Editing a nanobody against a Dyadobacter DUF306 protein

A lysine on a helix of the target, a DUF306 domain-containing protein from Dyadobacter, hydrogen-bonds to the backbone of both CDR1 and CDR3 of our starting nanobody. Nothing here is measured: every structure and outcome is a computed prediction.

Target sequence: MNRIYFELYSKSREATIYTIRFEGCLSTETDLFVDEYLEKGFSEDILAIKRWLINIENRGAQLRYFRAENNVFAGPVSFSRLRIYCIRCSHNIVVIDGGGEKKGQKTQDGAETWKAMKLMMAIDEKLIVKIQENEIRYSNDLMTLEGELFIDLKL

Starting nanobody: QVQLVESGGGVVQPGRSLRLSCAASGFDVSLFPMGWYRQAPGKQRELVASIDWDGKSTNYADSVKGRFTISRDNSKNTMYLQMNSLKPEDTAVYYCARLGLLYSPVIVRASYWGQGTQVTVSS

Predicted structure:
Amino acid sequence: MNRIYFELYSKSREATIYTIRFEGCLSTETDLFVDEYLEKGFSEDILAIKRWLINIENRGAQLRYFRAENNVFAGPVSFSRLRIYCIRCSHNIVVIDGGGEKKGQKTQDGAETWKAMKLMMAIDEKLIVKIQENEIRYSNDLMTLEGELFIDLKL
Amino acid sequence: QVQLVESGGGVVQPGRSLRLSCAASGFDVSLFPMGWYRQAPGKQRELVASIDWDGKSTNYADSVKGRFTISRDNSKNTMYLQMNSLKPEDTAVYYCARLGLLYSPVIVRASYWGQGTQVTVSS
């Protein structure tokens, strides 16, 4: 059983972005993804992800910014060699994880993107249950998550 | 390999100034917000100042506003903390930190730390 914490990544006027961290890890999954791909020479693609996230911060998590991937979402939808996976909780709340290099048009075309998508699907499933059971709630202004901001995942 | 190396600490009298430097290597520093934290003996590490990737947005702890200035020179991969009007309460180990891709003046959590540099303010 692995505990995963939802951690604030940024909070802005139009959107709050969370990331995830496994218990016992010093780095978030987003930090690990960013460092891995910077080391692999994908600096322009990481910059594209940064710009995509800034656009969400400035304008909210508009559905057109995302590619639907089963029960979860991915971006950027524009030209990029990298794809990051996320849960779009609302227009104002997004949870990001990591991703991988696109090997084709579909997520299952690459092992890294497939793994990242499957992890986010599992996290999304647990998050939905926590919200249904009122262990995690939306704040009164609908800008943040409150409560027990963790899930337990069997990996 | 990400490395952050602080320098410029020392022992000074109250009212004097120090300038801390943080040399960054192993990553493109211009992609990241950066911060200075400090830890006094027996206390938790606290954010002192943070700065966005382009230097245009900064944030300061209330205890240092008006006295400390964070800055960066991306061409030199270096961040600075100018500390004026130092007080005994500023005595701590000061740490350079790399933050996440997105700047947030409210919520900042560093994944990478330097080794720290001691600042001691005593009469």
């Amino acid at each position: 059983m692995n505990r995963i914490y939802f951690e604030l990544y940024s909070k802005s006027r139009e959107a709050t972005i969370y990331t995830i961290r496994f218990e016992g890890c010093l780095s978030t999954e987003t930090d690990l993804f960013v460092d891995e791909y910077l080391e692999k020479g994908f600096s322009e693609d990481i910059l594209a992800i940064k710009r995509w996230l800034i656009n969400i911060e400035n304008r909210g998590a508009q559905l057109r910014y995302f590619r639907a991937e089963n029960n979860v979402f991915a971006g950027p939808v524009s030209f990029s060699r990298l794809r990051i996976y996320c849960i779009r909780c609302s227009h104002n709340i997004v949870v990001i994880d990591g991703g991988g290099e696109k090997k084709g048009q579909k997520t299952q075309d690459g092992a890294e993107t497939w793994k990242a998508m499957k992890l986010m699907m599992a996290i999304d499933e647990k998050l939905i249950v926590k919200i249904q059971e009122n262990e995690i709630r939306y704040s009164n202004d609908l800008m943040t998550l409150e409560g027990e901001l963790f899930i337990d995942l069997k990996l | 390999q990400v490395q952050l190396v602080e320098s410029g600490g020392g022992v000074v009298q109250p009212g004097r100034s120090l300038r801390l430097s943080c040399a960054a290597s192993g990553f493109d520093v211009s992609l990241f917000p950066m911060g200075w934290y400090r830890q006094a003996p027996g206390k938790q590490r606290e954010l002192v100042a943070s700065i966005d990737w382009d230097g245009k947005s900064t944030n300061y702890a209330d205890s240092v506003k008006g006295r400390f200035t964070i800055s960066r020179d991306n061409s030199k991969n270096t961040m600075y903390l100018q500390m004026n009007s130092l007080k005994p309460e500023d005595t701590a180990v000061y740490y350079c930190a790399r933050l996440g891709l997105l700047y947030s003046p409210v919520i900042v959590r560093a994944s990478y730390w330097g080794q720290g540099t001691q600042v001691t303010v005593s009469s």

Numbering runs sequentially along each chain, not by an antibody scheme, and that lysine is Lys50. Each variant edits the nanobody's running best, initially the starting design, and is compared with it.

Should arginine 109 to glutamine and serine 111 to threonine, both in CDR3, go into affinity maturation?

Result: Optional; predicted binding seems unaffected, and neither is kept. Position 109 still only grazes the target's strand around Glu7, while Thr111 settles against target Asp31 without evident benefit.

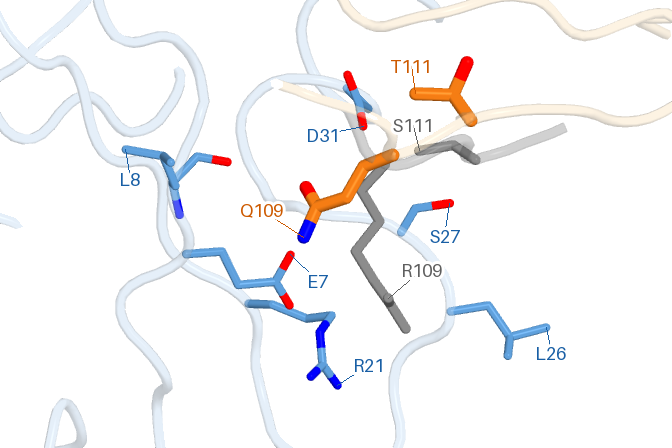
Arginine 109 to glutamine and serine 111 to threonine, with old side chains gray, new ones orange, and target residues including Glu7 and Asp31 blue. Each close-up shows one of several predicted models, with close polar atoms joined by dashes; only those that persist from model to model count as bonds in the text.

What consequence does leucine 31 to glutamine, in CDR1, have for binding?

Result: Predicted binding becomes much weaker. Glutamine keeps the contact with target Leu47 and the backbone bond to Lys50 but lets go of Leu38. A polar amide probably suits these leucines poorly, and some CDR3 contacts disappear too.

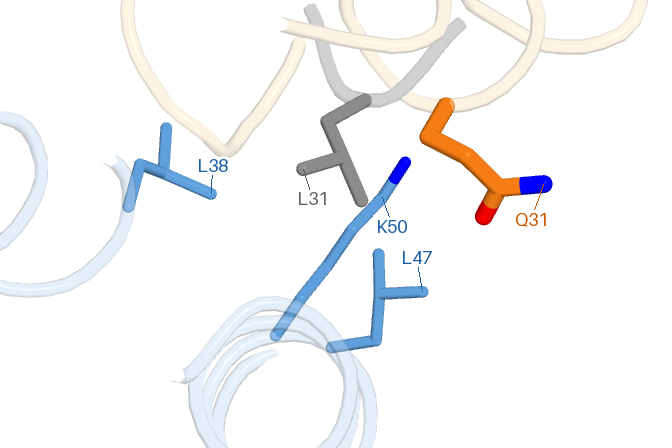
Leucine 31 to glutamine, beside target Leu38, Leu47 and Lys50.

Does tyrosine 112 to lysine, in CDR3, improve or worsen binding?

Result: It improves predicted binding and becomes the running best. Tyrosine lies against target Asp35 and hydrogen-bonds to it, whereas lysine hardly reaches it. The contacts do not explain the gain, though a positive charge near the aspartate may help.

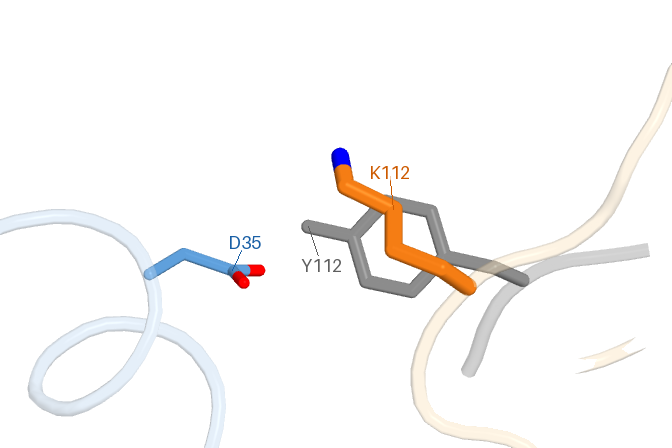
Tyrosine 112 to lysine, beside target Asp35.

Which way do isoleucine 107 to valine and serine 111 to threonine, in CDR3, shift affinity?

Result: Upward; predicted affinity rises, and both are carried forward. The smaller valine gives up target Lys11, which now meets nanobody Val106 and forms a backbone hydrogen bond with nanobody Ser104. Thr111 only brushes target Asp31. The loop may sit better, but neither edit is tested alone.

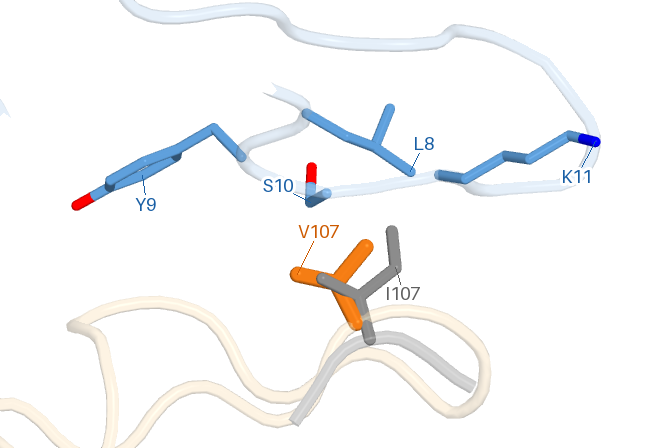
Isoleucine 107 to valine, along target Leu8 through Lys11.

If you tried leucine 101 to tryptophan and valine 107 to tryptophan, in CDR3, what would you anticipate?

Result: A large predicted decline. Leu101 rests on target Ile46 and Lys50, and tryptophan also reaches Tyr9, Val34 and others, while Trp107 loses target Ser10. The salt bridge that nanobody Lys112 makes with target Asp35 in the running best also goes. Wider contact need not mean better fit, and the bulky rings may displace the loop.

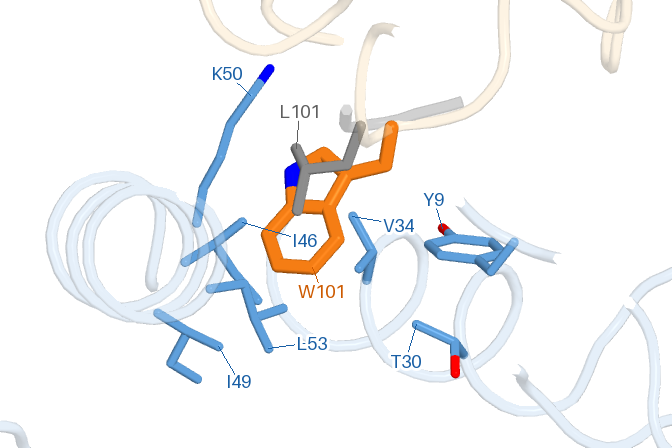
Leucine 101 to tryptophan, among target Tyr9, Val34, Ile46 and Lys50.

Should phenylalanine 32 to tyrosine, in CDR1, go into affinity maturation?

Result: No; it is predicted to undermine binding badly. Phenylalanine lies against target Val34 and Leu38. Tyrosine gains a hydrogen bond to target Asp35 but leaves Val34, and nanobody Lys112 loses its salt bridge. The hydroxyl may pull the ring off its hydrophobic seat.

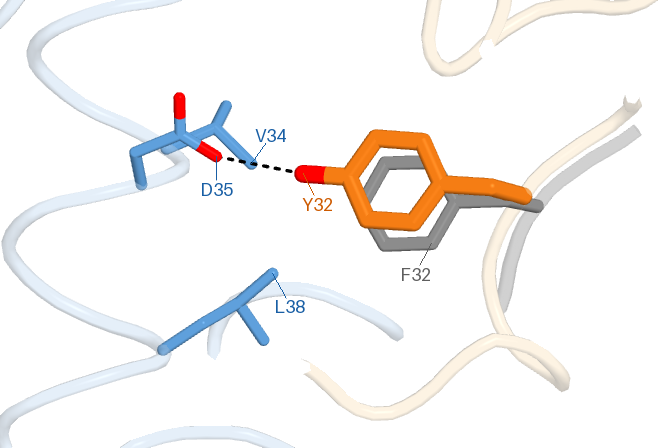
Phenylalanine 32 to tyrosine, beside target Val34, Asp35 and Leu38.

What happens to binding with phenylalanine 32 to glutamine plus tryptophan 53 to tyrosine, in CDR2?

Result: Modelled binding becomes far weaker. Tyr53 makes closer contact with target Lys50 than tryptophan does, but Gln32 loses target Val34. That echoes the previous variant, although either edit could contribute.

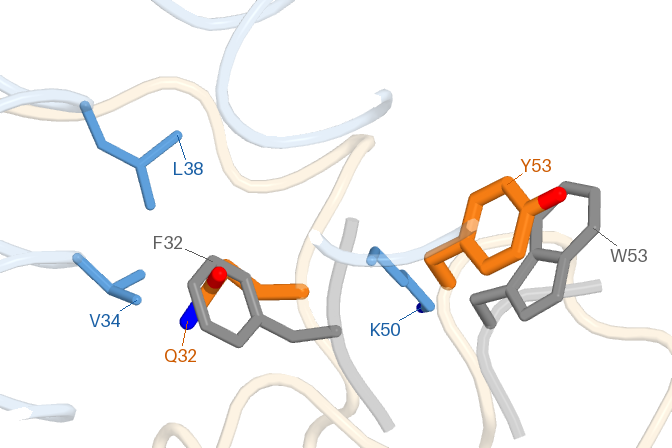
Phenylalanine 32 to glutamine and tryptophan 53 to tyrosine, with target Val34, Leu38 and Lys50.

Does phenylalanine 32 to tyrosine, paired with leucine 102 to tryptophan in CDR3, improve or worsen binding?

Result: It greatly worsens predicted binding. Leu102 ordinarily nestles against target Tyr9, Ser10 and Leu53, but this variant cannot be placed reliably. Since Tyr32 is already harmful alone, the tryptophan's share is unknown.

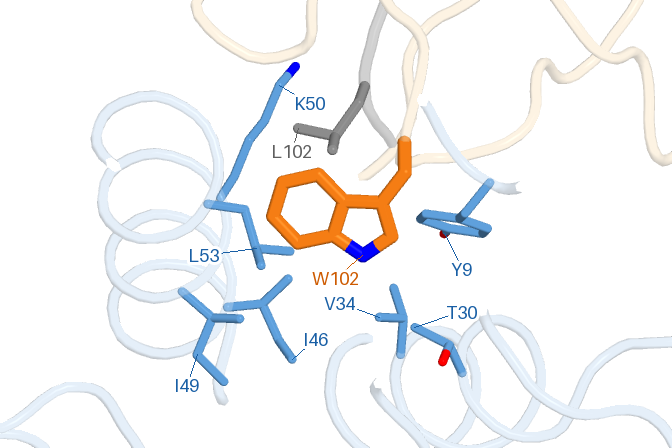
Leucine 102 to tryptophan, with target residues including Tyr9, Lys50 and Leu53.

In which direction does valine 29 to phenylalanine, in CDR1, move affinity?

Result: Neither; predicted affinity is about unchanged, and the running best stands. Neither side chain holds a lasting contact with the target. Nanobody Ser104 loses its bond to the backbone of target Lys11 at no apparent cost.

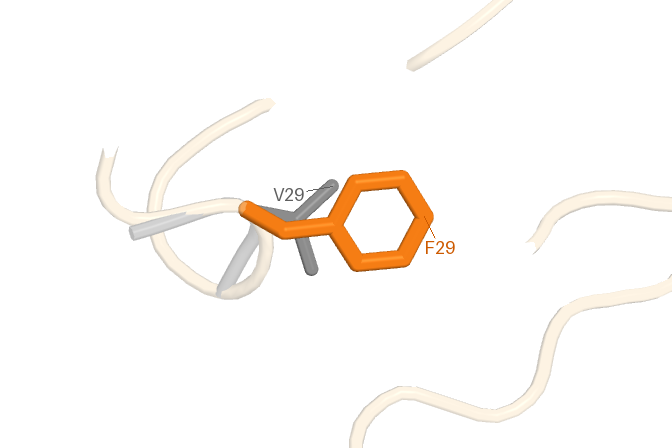
Valine 29 to phenylalanine, with no target residue near enough to draw.

What would you expect from leucine 31 to proline together with leucine 102 to arginine?

Result: A steep predicted decline, with no trustworthy bound arrangement to inspect. Proline may distort the backbone that bonds to target Lys50, and arginine brings charge to where leucine meets target Tyr9 and Leu53. Either could be responsible.

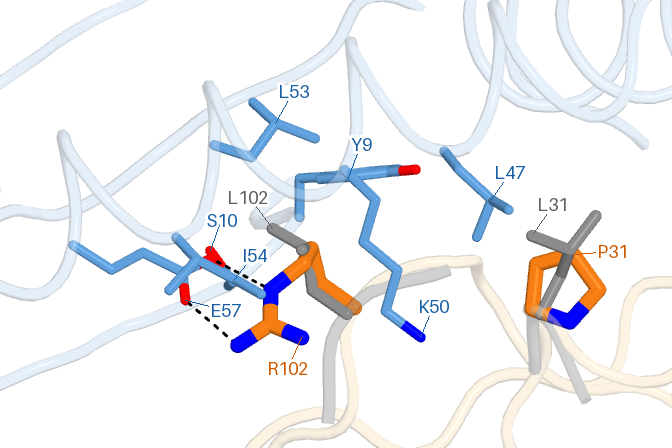
Leucine 31 to proline and leucine 102 to arginine, with target Tyr9, Leu47, Lys50 and Leu53.

Should valine 29 to phenylalanine, combined with glycine 100 to serine in CDR3, go forward?

Result: Yes; the pair boosts predicted binding and joins the running best. Unlike glycine, Ser100 touches target Tyr9 and hydrogen-bonds to Asp31. Nanobody Trp53 settles onto target Leu47 and Lys50, and nanobody Leu101 gains a backbone bond to target Tyr9, though salt bridges to target Asp31 and Asp35 lapse. Phe29 is neutral alone and still lacks steady contact, so serine is the likelier cause.

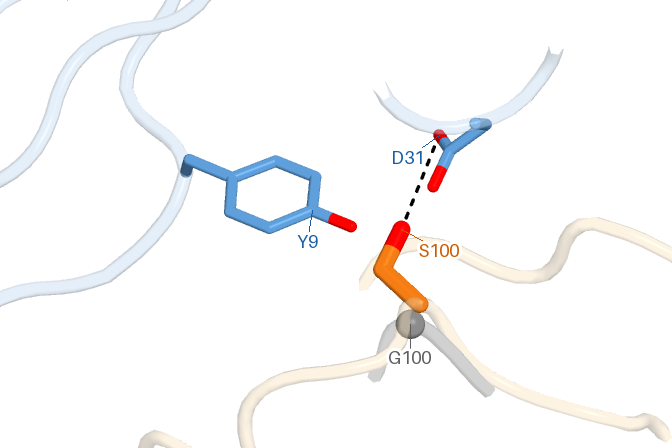
Glycine 100 to serine, beside target Tyr9 and Asp31.

What consequence does proline 33 to arginine, in CDR1, have?

Result: Computed binding becomes much weaker. Proline only skims target Lys50, and arginine finds no stable partner, yet nanobody Ser100 loses target Tyr9 and Asp31. Proline may support the shape of the neighbouring loops.

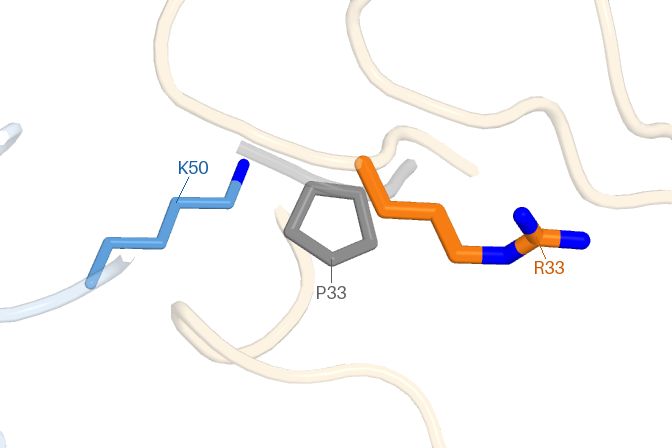
Proline 33 to arginine, near target Lys50.

Do aspartate 28 to tyrosine, in CDR1, and leucine 101 to tyrosine help or hurt binding?

Result: They hurt predicted binding severely. Tyr28 gains packing against target Leu38 and Ser43. Tyr101 bonds to the backbone of target Ile46 but forfeits its own backbone bond to target Tyr9, and nanobody Leu31 loses its bond to target Lys50. A ring at 101 may again be too large, though it is never tested alone.

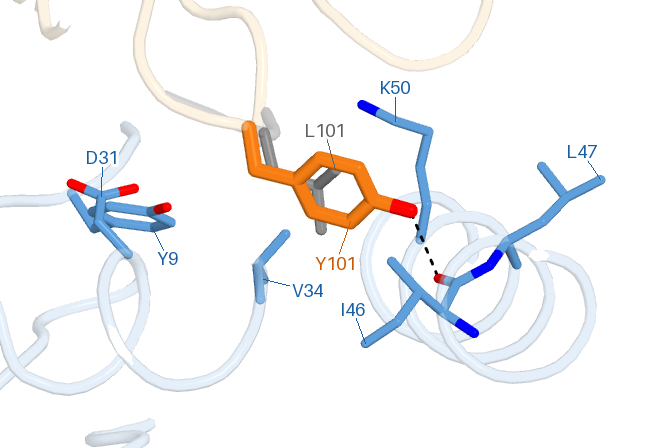
Leucine 101 to tyrosine, among target Tyr9, Val34, Ile46 and Lys50.

Which way do serine 100 to glycine and threonine 111 to isoleucine shift affinity?

Result: Downward; predicted affinity drops. Isoleucine touches target Asp31 as threonine does, but glycine loses the hydrogen bond there and the contact with target Tyr9. The nanobody's Trp53 packing and Leu101 bond that arrived with serine vanish too, supporting serine's importance.

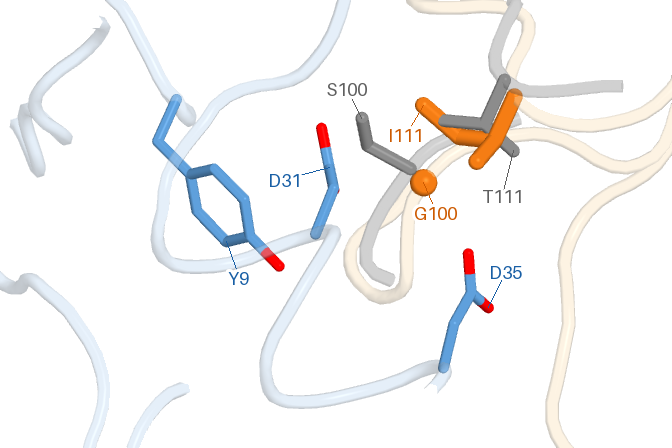
Serine 100 to glycine and threonine 111 to isoleucine, with target Tyr9, Asp31 and Asp35.

If you tried arginine 98 to threonine, in CDR3, what would you anticipate?

Result: A predicted decline. Arginine forms a salt bridge with target Asp35, which the short, neutral threonine cannot replace. Nanobody Lys112 takes up a bridge to that aspartate, apparently without making up the loss.

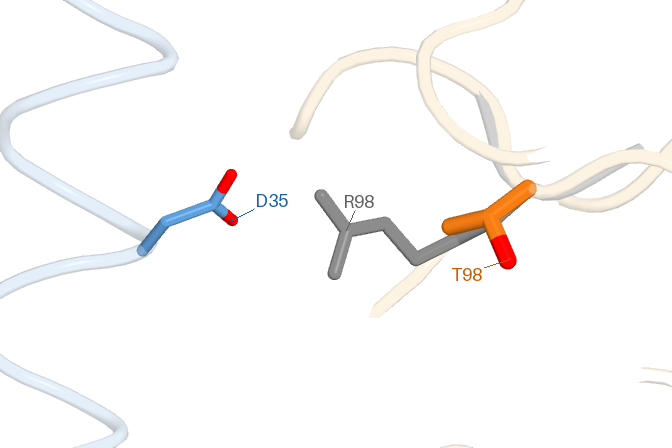
Arginine 98 to threonine, near target Asp35.

Should serine 104 to methionine and arginine 109 to serine, in CDR3, go into affinity maturation?

Result: No; they are predicted to undermine binding. Methionine spreads along the target's strand but loses the bond to its Lys11 backbone. Arg109 by now pairs with target Glu7, bonds to the Leu8 backbone and touches Thr28, all of which serine gives up. Either loss of polar anchoring could matter.

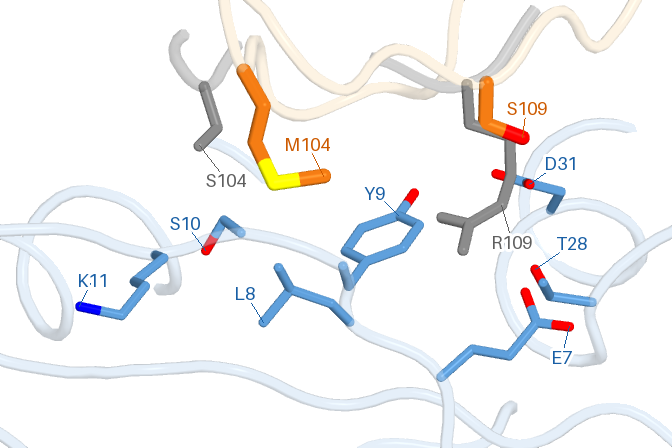
Serine 104 to methionine and arginine 109 to serine, with target Glu7 through Lys11 and Thr28.

What do serine 100 to phenylalanine and leucine 102 to tyrosine do to binding?

Result: Predicted binding becomes far weaker, and the nanobody's position is uncertain. Phenylalanine cannot supply serine's hydrogen bond to target Asp31, and both rings may crowd target Tyr9, but there are no dependable contacts to confirm this.

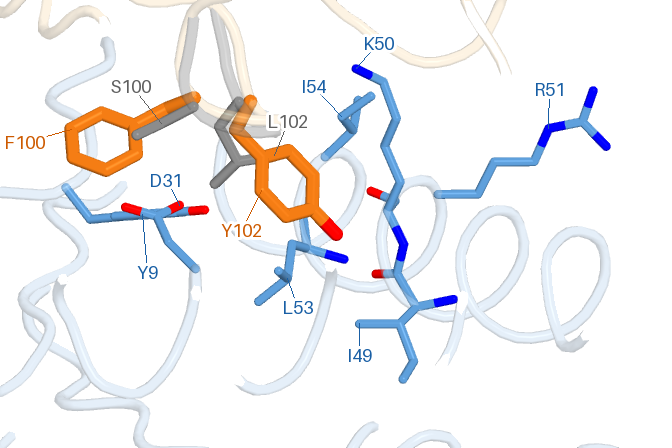
Serine 100 to phenylalanine and leucine 102 to tyrosine, laid onto the earlier design's pose beside target Tyr9, Asp31 and Leu53.

Does valine 107 to glutamate improve or worsen binding?

Result: Neither; it looks neutral in the prediction, and valine stays. Glutamate keeps target Leu8 and loses Tyr9, suggesting a position exposed enough to tolerate charge.

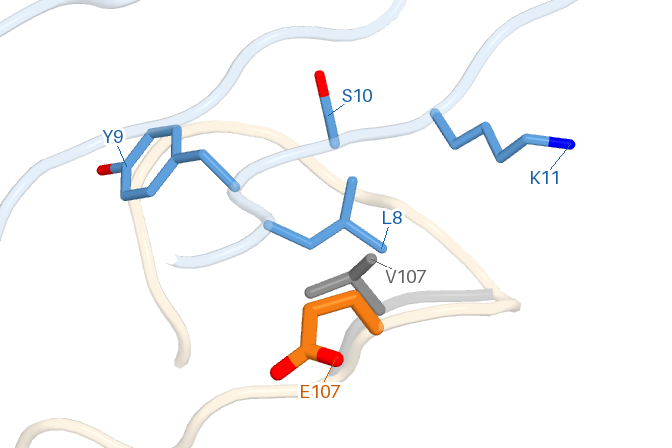
Valine 107 to glutamate, along target Leu8 through Lys11.

The overall best carries valine 29 to phenylalanine, glycine 100 to serine, isoleucine 107 to valine, serine 111 to threonine and tyrosine 112 to lysine. It is predicted to bind far better than the start, with a confidently modelled interface.

Final nanobody: QVQLVESGGGVVQPGRSLRLSCAASGFDFSLFPMGWYRQAPGKQRELVASIDWDGKSTNYADSVKGRFTISRDNSKNTMYLQMNSLKPEDTAVYYCARLSLLYSPVVVRATKWGQGTQVTVSS

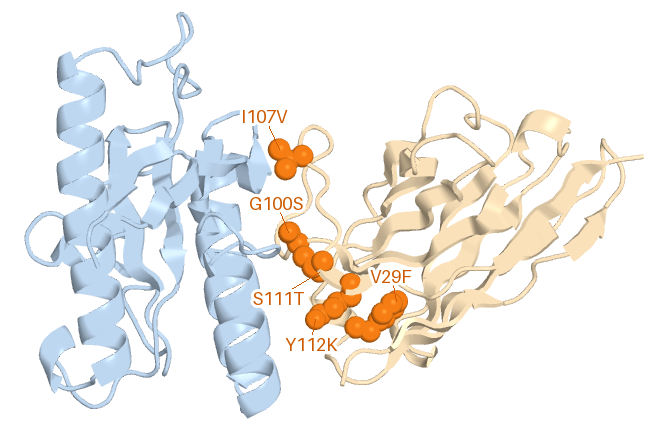
The final complex, with the target pale blue, the nanobody pale orange and side chains that differ from the start as orange spheres.

The predictions favor a hydrophobic core of moderate size: nanobody Leu31 on target Leu47, Phe32 on target Val34 and Leu38, Leu101 on target Ile46 and Lys50, and Leu102 on target Tyr9 and Leu53. Nanobody Trp53 adds packing, and backbone hydrogen bonds to target Lys50 and Tyr9 appear to hold the loops in place.

Around that core, they favor matched polar partners: arginine at 98 for target Asp35, a small hydroxyl at 100 for target Asp31, and probably Ser104 and Arg109 for the target's strand. Lysine is preferred to tyrosine at 112, while 29 tolerates phenylalanine and 107 tolerates glutamate.

They disfavor polar replacements at nanobody positions 31 and 32, arginine in place of Pro33 and, on the evidence of paired edits only, large aromatic rings at 100 to 102, even where those add contacts.